User: What surface of the target does this minibinder cover? The target is an HTH gntR-type domain-containing protein from Actinomycetes, and the binder has 83 residues.

Target sequence: MPDTTAPLFRQIATLIEDLIVDGTLKPGDRAPSINELAAFHRINPATARKGLGVLFDAHILFKRPGIGMFVTDDAPRLARERREAAFTASFLVPLVDESIKLGLTHSYVHALLDQVAESRGLYR

Starting binder: SDDFDFDGAGFEDMDDILAAHAADGDPKETLRRLLRNLLNRAAYARKQKNPSPAMRFYLPRVLRHLASMLGDFIRRHRAALLQ

The predicted pose of the binder on its target:
Amino acid sequence: MPDTTAPLFRQIATLIEDLIVDGTLKPGDRAPSINELAAFHRINPATARKGLGVLFDAHILFKRPGIGMFVTDDAPRLARERREAAFTASFLVPLVDESIKLGLTHSYVHALLDQVAESRGLYR
Amino acid sequence: SDDFDFDGAGFEDMDDILAAHAADGDPKETLRRLLRNLLNRAAYARKQKNPSPAMRFYLPRVLRHLASMLGDFIRRHRAALLQ
Repeated sequence: MPDTTAPLFRQIATLIEDLIVDGTLKPGDRAPSINELAAFHRINPATARKGLGVLFDAHILFKRPGIGMFVTDDAPRLARERREAAFTASFLVPLVDESIKLGLTHSYVHALLDQVAESRGLYR
Repeated sequence: SDDFDFDGAGFEDMDDILAAHAADGDPKETLRRLLRNLLNRAAYARKQKNPSPAMRFYLPRVLRHLASMLGDFIRRHRAALLQ
């Protein structure tokens, strides 16, 4: 889920990246345009451009001047790598830090993770 | 059209509504604003008869995201909303 406390342009980038990660937008596909994003979100085109810019700077999108932004050949790999790199800092480090504060043992944390993972279908 | 309106009346989004609520918002009024925002955006999406292929995929994803935010708000404030 996109972080709802992040600026809108970053949420736009995350939502487009989601489509790439799950395979809905494929290499060579055109991303939503600045005008389409600005019209739907009722925002300044500069904000929509900034959202696409996040993915352009990450080499997930490339620009065909005068035509639009397109999904790169490496986008699925790069998007997944970005997600995995952020996963540790965004979820695992806070998990471990809070576990330390609460005095939880290694085995207890693993048991909790297994319970949550099983209940949510990770082990399928 | 290629141009869009910058007058500011339509730039409120759910993040702004939730931020205002966190400051000093009434949960029922905040819910009304969130619902209006979602319904307005859904109406816009339905009016797009020939969205680009990318927007055809993006619009449902954004609407699901906004609906999820609304659902989270309702669950978080269930007691206050039921009074």

Advisor: It covers a largely helical surface where the target's Leu15, Ile16, Leu19, Pro32, Leu37 and Phe40 form a hydrophobic patch, with polar residues such as Gln11, Asp22, Glu36, His41 and Arg42 around it. The binder lays helix 3 across the patch, with further contacts from helices 1 and 2 and from loops. All structures and changes in binding discussed here are a computational model's predictions, not measurements.

User: What does Arg41→Thr do in the binder's helix 2?

Advisor: It is predicted to be very damaging. The binder's Arg41 donates a hydrogen bond to the backbone of target Phe40 and rests against Phe40 and His41. Threonine is probably too short to do the same, and this candidate cannot be placed reliably on the target. The starting design remains the incumbent, the best so far.

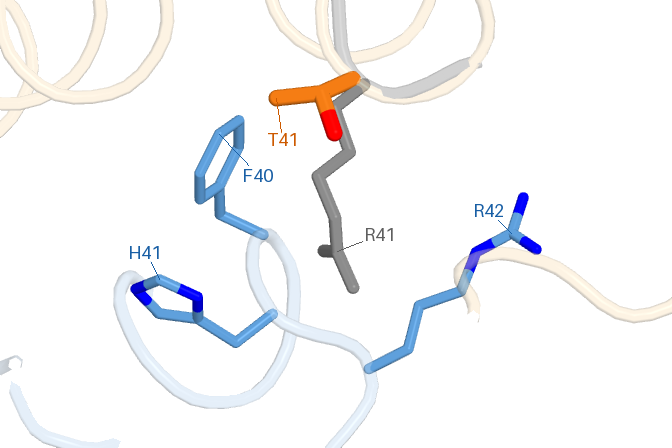
Arg41→Thr laid onto the earlier pose, with the old side chain in gray, the new one in orange, and target Phe40, His41 and Arg42 in blue. Throughout, dashed lines are the polar contacts of just the one model drawn; the description keeps to bonds found in a majority of the models.

User: How about Asp15→Ser/Tyr58→Leu, in helices 1 and 3?

Advisor: This candidate ranks far worse than the incumbent. Binder Asp15 hydrogen-bonds to target Gln11, while Tyr58 sits among the target's Ile16, Leu19, Pro32 and Leu37 and hydrogen-bonds to His41. Leucine keeps the hydrophobic character but lacks the ring and hydroxyl. That may be the larger loss, though with paired mutations and no dependable pose, the blame cannot be assigned.

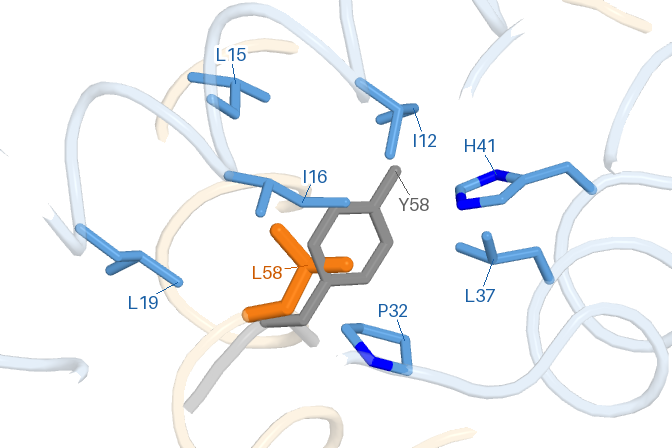
Tyr58→Leu among target residues including Ile16, Leu19, Pro32, Leu37 and His41.

User: And Phe57→Ala, in helix 3?

Advisor: The modelled interaction gets much stronger. The binder's Phe57 lies against target Leu19 and Thr24, whereas alanine only grazes them and Leu25. Elsewhere, binder Phe6 now meets target Arg42, and binder Leu63 meets target Phe40. The bulky ring may have been keeping the rest of the binder from settling, so a contact is not always a benefit. This candidate becomes the incumbent, and Ala57 is carried forward.

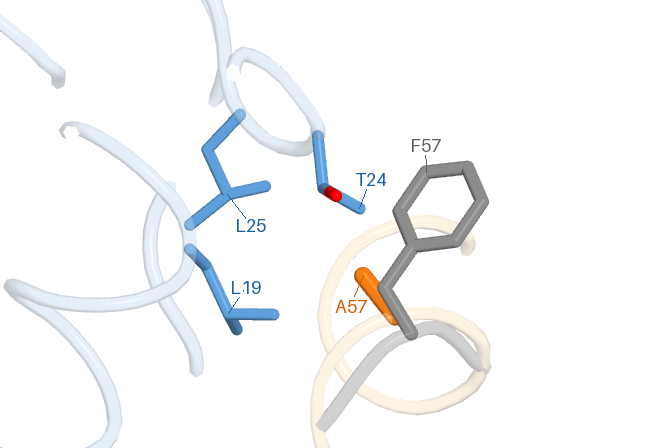
Phe57→Ala beside target Leu19, Thr24 and Leu25.

User: What happens with Ala54→Ser, a turn earlier in that helix?

Advisor: It is predicted to be tolerated, ranking about level with the incumbent. Serine keeps alanine's packing against target Ala31 and Pro32 and adds hydrogen bonds to the backbone of Arg30 and Ala31, while binder Phe6 loses touch with target Arg42. The new bonds may only repay the cost of taking a hydroxyl out of water. Ala54 stays.

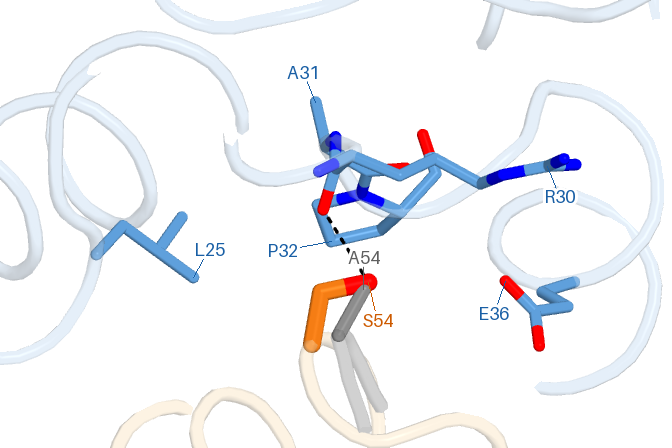
Ala54→Ser near target Arg30, Ala31, Pro32 and Glu36.

User: How does Phe6→Asp/Arg61→Lys compare?

Advisor: It ranks about the same and is not kept. In the binder's N-terminal loop, aspartate gives up Phe6's contact with target Arg42. In helix 3, lysine preserves Arg61's salt bridge to target Asp22 and its packing on Leu19, and also touches Leu15 and Asp18. Either long, positive side chain seems to suit this spot, where an acid borders hydrophobic surface.

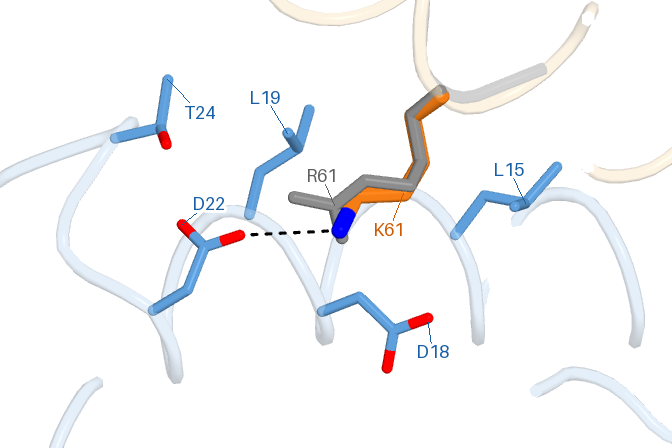
Arg61→Lys with target Leu15, Asp18, Leu19, Asp22 and Thr24.

User: What about Arg41→Gln/Met69→Arg?

Advisor: The pair is computed to be unfavorable. Glutamine still leans on target Phe40 but loses the hydrogen bond to its backbone. At binder position 69 in helix 3, methionine's packing against target Thr4 gives way to hydrogen bonds from arginine to Thr5 and Gln11. Given the threonine result, losing Arg41 is a plausible cause, but this candidate does not separate the mutations.

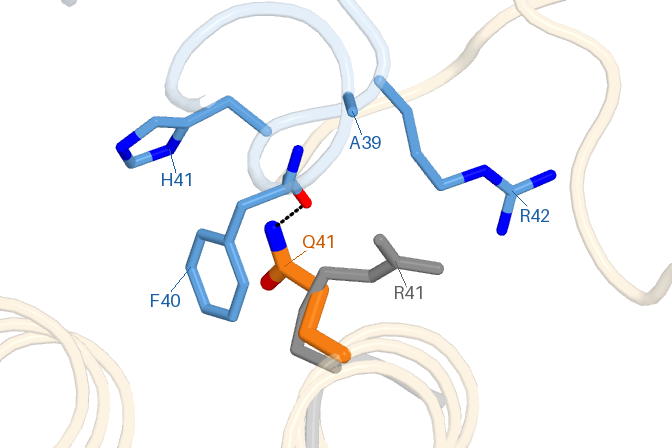
Arg41→Gln next to target Ala39, Phe40, His41 and Arg42.

User: What is predicted for Ala9→Gly, in the N-terminal loop?

Advisor: The modelled interaction is essentially unchanged, so the incumbent stands. Neither residue makes a lasting contact with the target. Binder Phe6 again comes away from target Arg42 at no apparent cost, suggesting that this contact matters little.

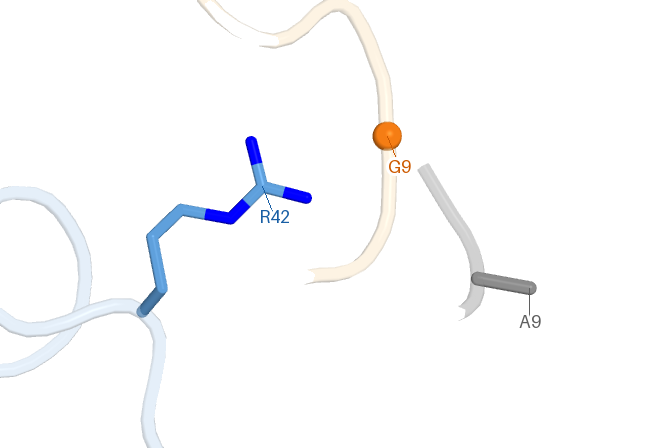
Ala9→Gly, with the old binder laid onto the new pose and target Arg42 drawn.

User: And Leu66→Gly, in helix 3?

Advisor: This is predicted to destabilize the complex severely. Binder Leu66 presses against target Phe40, and glycine has no side chain to take its place. Binder Met55 picks up a contact with that ring, apparently without making up the difference. Glycine also tends to loosen helices, so both lost packing and a less stable helix could contribute.

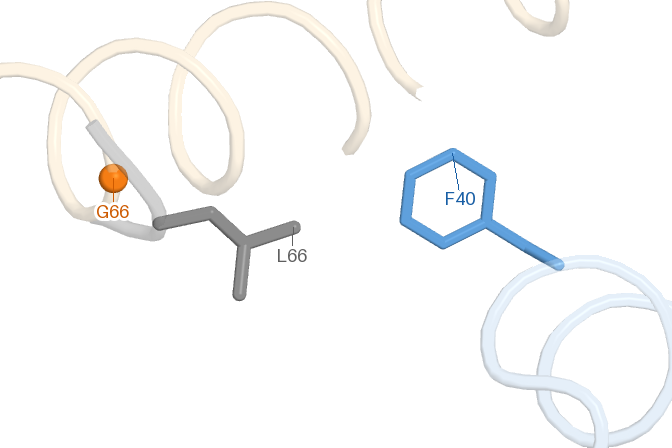
Leu66→Gly beside target Phe40.

User: How does Arg41→Pro fare?

Advisor: It ranks worse than the incumbent. Proline loses both the hydrogen bond and the packing at target Phe40, only brushes Arg42, and may distort helix 2. The pose shifts: binder Asp13 and Asp15 reach target Ile43, and binder Met14 forms a backbone-to-backbone hydrogen bond with target Arg42. These gains may offer partial compensation, but the binder also loses the contacts of Phe6, Asp15 and Val62 with target Arg42, Gln11 and Leu15, respectively.

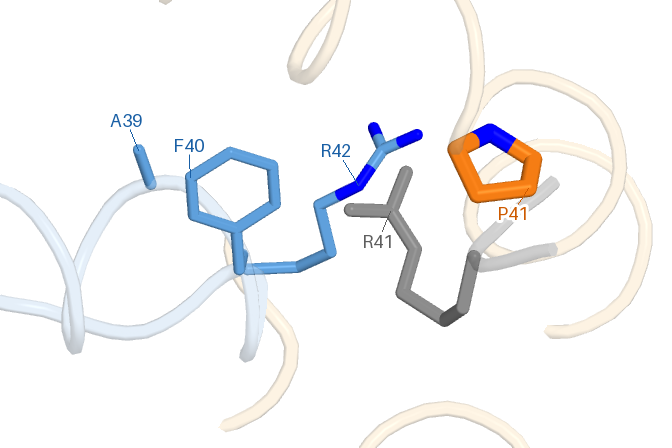
Arg41→Pro with target Ala39, Phe40 and Arg42.

User: And Arg41→Leu?

Advisor: Leucine is computed to be strongly unfavorable. It still touches target Phe40, and binder Met55 and Val62 gain contacts with target Phe40 and His41, respectively, but its side chain cannot hydrogen-bond to the backbone. Together with the threonine, glutamine and proline candidates, this suggests that the position needs arginine's reach and polar tip as well as packing.

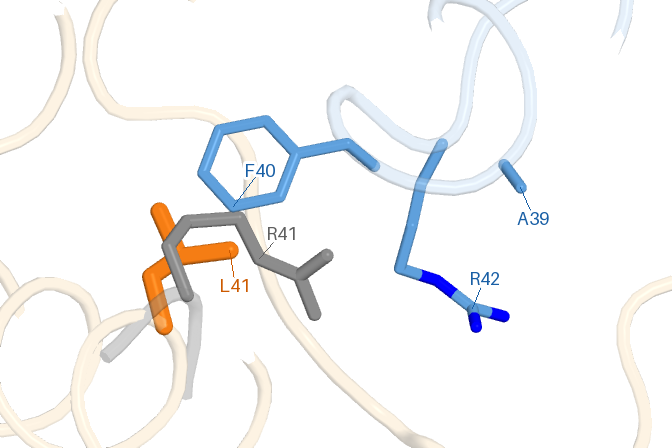
Arg41→Leu near target Ala39, Phe40 and Arg42.

User: What comes of Asp13→Ile/Asn37→Ser?

Advisor: The pair is predicted to be advantageous. The binder's loop residue Asp13 lies against target Leu8, whereas isoleucine lies against target Arg42, and binder Asp15 takes up the contact with Leu8. Position 37, in helix 2, has no persistent target contact before or after. Isoleucine may suit the hydrocarbon stretch of the arginine side chain, but an indirect effect of serine cannot be excluded. Both mutations pass into the new incumbent, alongside Ala57.

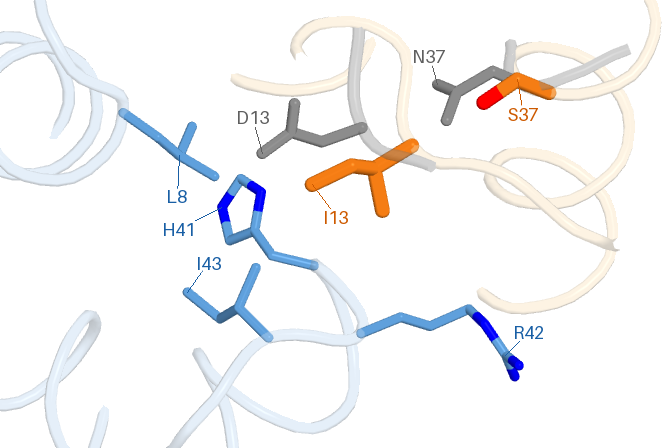
Asp13→Ile/Asn37→Ser with target Leu8, His41, Arg42 and Ile43.

User: What does Phe4→Asp do, near the binder's N terminus?

Advisor: The modelled interaction gets much weaker. Phe4 only skims target Arg42 and aspartate holds no contact, so the local contacts do not explain so large an effect. Further away, binder Arg41 loses its hydrogen bond to target Phe40 and binder Leu66 leaves that ring, although binder Tyr58 gains packing on target His41. Phe4 might help hold the binder in shape.

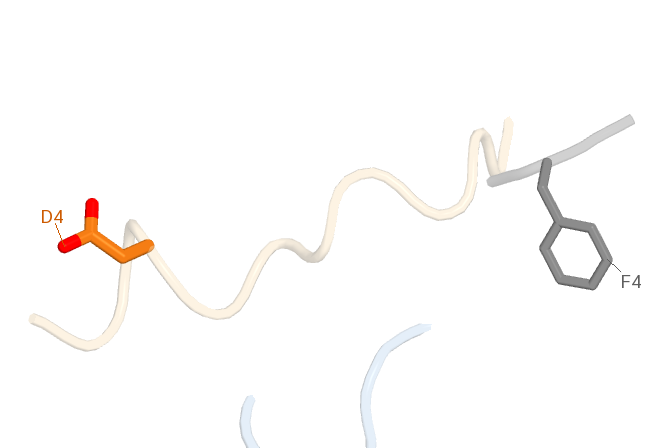
Phe4→Asp, with the old binder laid onto the new pose and no target residue close enough to draw.

User: How about Asp2→Tyr/Tyr58→Ile?

Advisor: That candidate ranks far worse and has no trustworthy pose. In the incumbent, loop residue Asp2 hardly reaches target Asn44, while Tyr58 nestles among target Leu15, Ile16, Leu19, Pro32 and Leu37 and bonds to His41. The shorter, branched isoleucine probably cannot fill that pocket and has no hydroxyl, which makes it the likelier cause, though it is not tested alone.

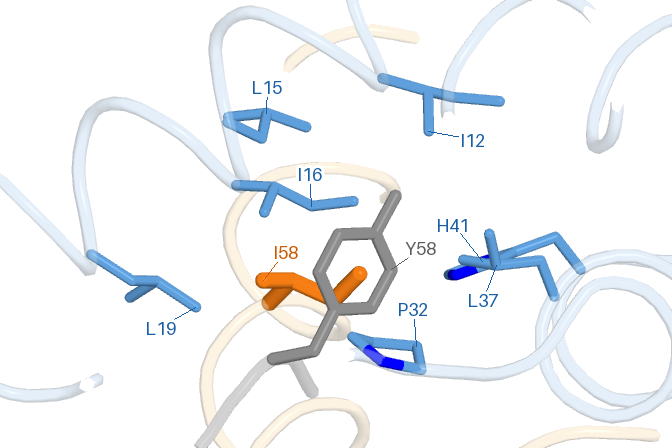
Tyr58→Ile among target residues including Leu15, Ile16, Leu19, Pro32, Leu37 and His41.

User: What is the outcome for Phe11→Leu/Leu66→Met?

Advisor: It is predicted to be tolerated, with no real gain, so the incumbent is unchanged. Leucine in the loop keeps Phe11's contact with target Arg42, and methionine keeps Leu66's with target Phe40. Binder His65 gains target Met1 as a neighbor, while binder Tyr44 loses target Ala39. Compared with glycine at position 66, methionine appears to supply enough hydrophobic bulk.

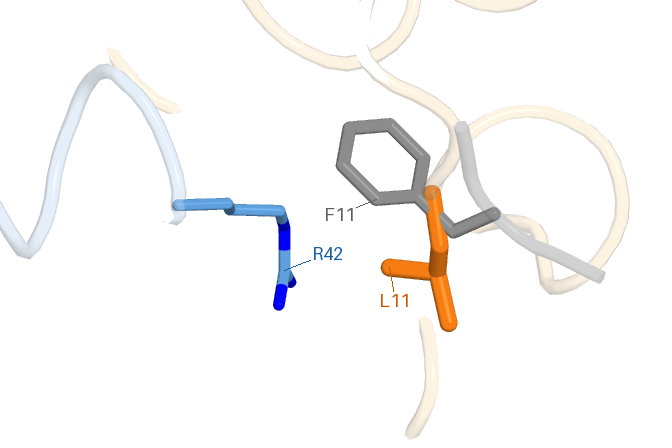
Phe11→Leu beside target Arg42.

User: And Ala54→Glu/Arg61→Phe, both in helix 3?

Advisor: Together they are predicted to destabilize the complex greatly. Glutamate retains the packing on target Ala31 and Pro32 and forms a salt bridge with Arg30, but it also brings negative charge close to target Glu36. Phenylalanine lies on target Asp18 and Leu19, giving up Arg61's salt bridge to Asp22 and hydrogen bond to Thr24. Binder Asp15 and Arg41 also part from target Leu8 and Arg42, respectively. Serine at 54 and lysine at 61 preserve charge and appear tolerated, so either charge change could be responsible.

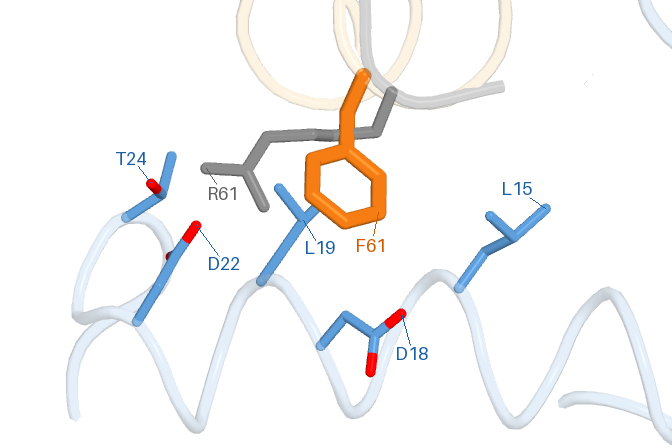
Arg61→Phe with target Leu15, Asp18, Leu19, Asp22 and Thr24.

User: How does Tyr58→Met/Met69→Asn rank?

Advisor: Far worse than the incumbent. The mutations remove the tyrosine that fills the target's hydrophobic pocket and bonds to His41, along with the methionine that rests on target Thr4. The predicted pose is too uncertain to show what replaces those contacts. Leucine, isoleucine and methionine at position 58 all accompany this kind of result, which points to the tyrosine, although each comes with another mutation.

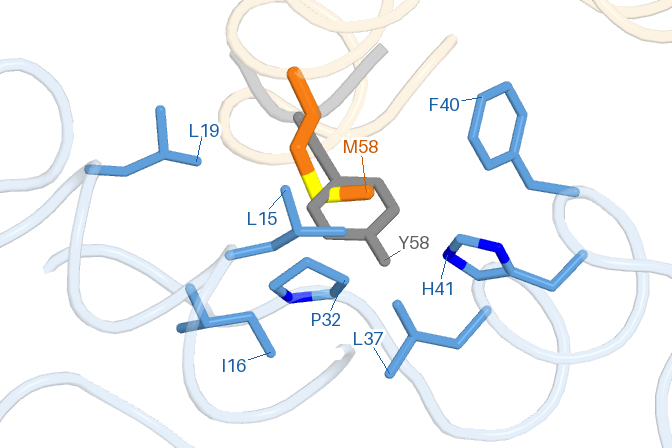
Tyr58→Met among target residues including Leu19, Pro32, Leu37, Phe40 and His41.

User: Which design ranks best overall?

Advisor: The incumbent carrying Asp13→Ile/Asn37→Ser/Phe57→Ala. It ranks far better than the start, and its interface is predicted with confidence.

Its sequence: SDDFDFDGAGFEIMDDILAAHAADGDPKETLRRLLRSLLNRAAYARKQKNPSPAMRAYLPRVLRHLASMLGDFIRRHRAALLQ

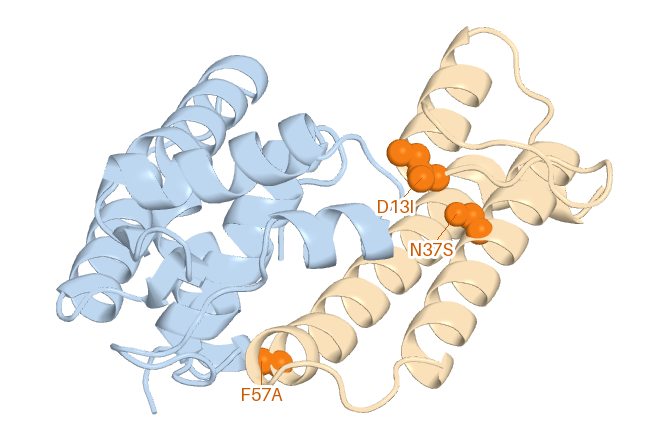
The whole final complex, with the target in pale blue, the binder in pale orange, and the side chains of Asp13→Ile/Asn37→Ser/Phe57→Ala as orange spheres.

User: What does this target want from a binder?

Advisor: The predictions favor tyrosine at binder position 58, filling the hydrophobic pocket and bonding to target His41, and arginine at 41, reaching the backbone of target Phe40. They favor hydrophobic cover for the Phe40 ring, supplied by binder Tyr44, Leu59, Val62, Leu63 and a leucine or methionine at 66. At the rim, they favor alanine over phenylalanine at 57, a small neutral residue at 54, and arginine or lysine at 61 facing target Asp22. Isoleucine at 13, against target Arg42, is favored in combination with serine at 37.

The changes to avoid, on these predictions, are replacing the binder's Arg41 or Tyr58, putting glycine at 66, and combining an acid at 54 with loss of the positive charge at 61. They also favor keeping Phe4 over aspartate, even though it scarcely touches the target.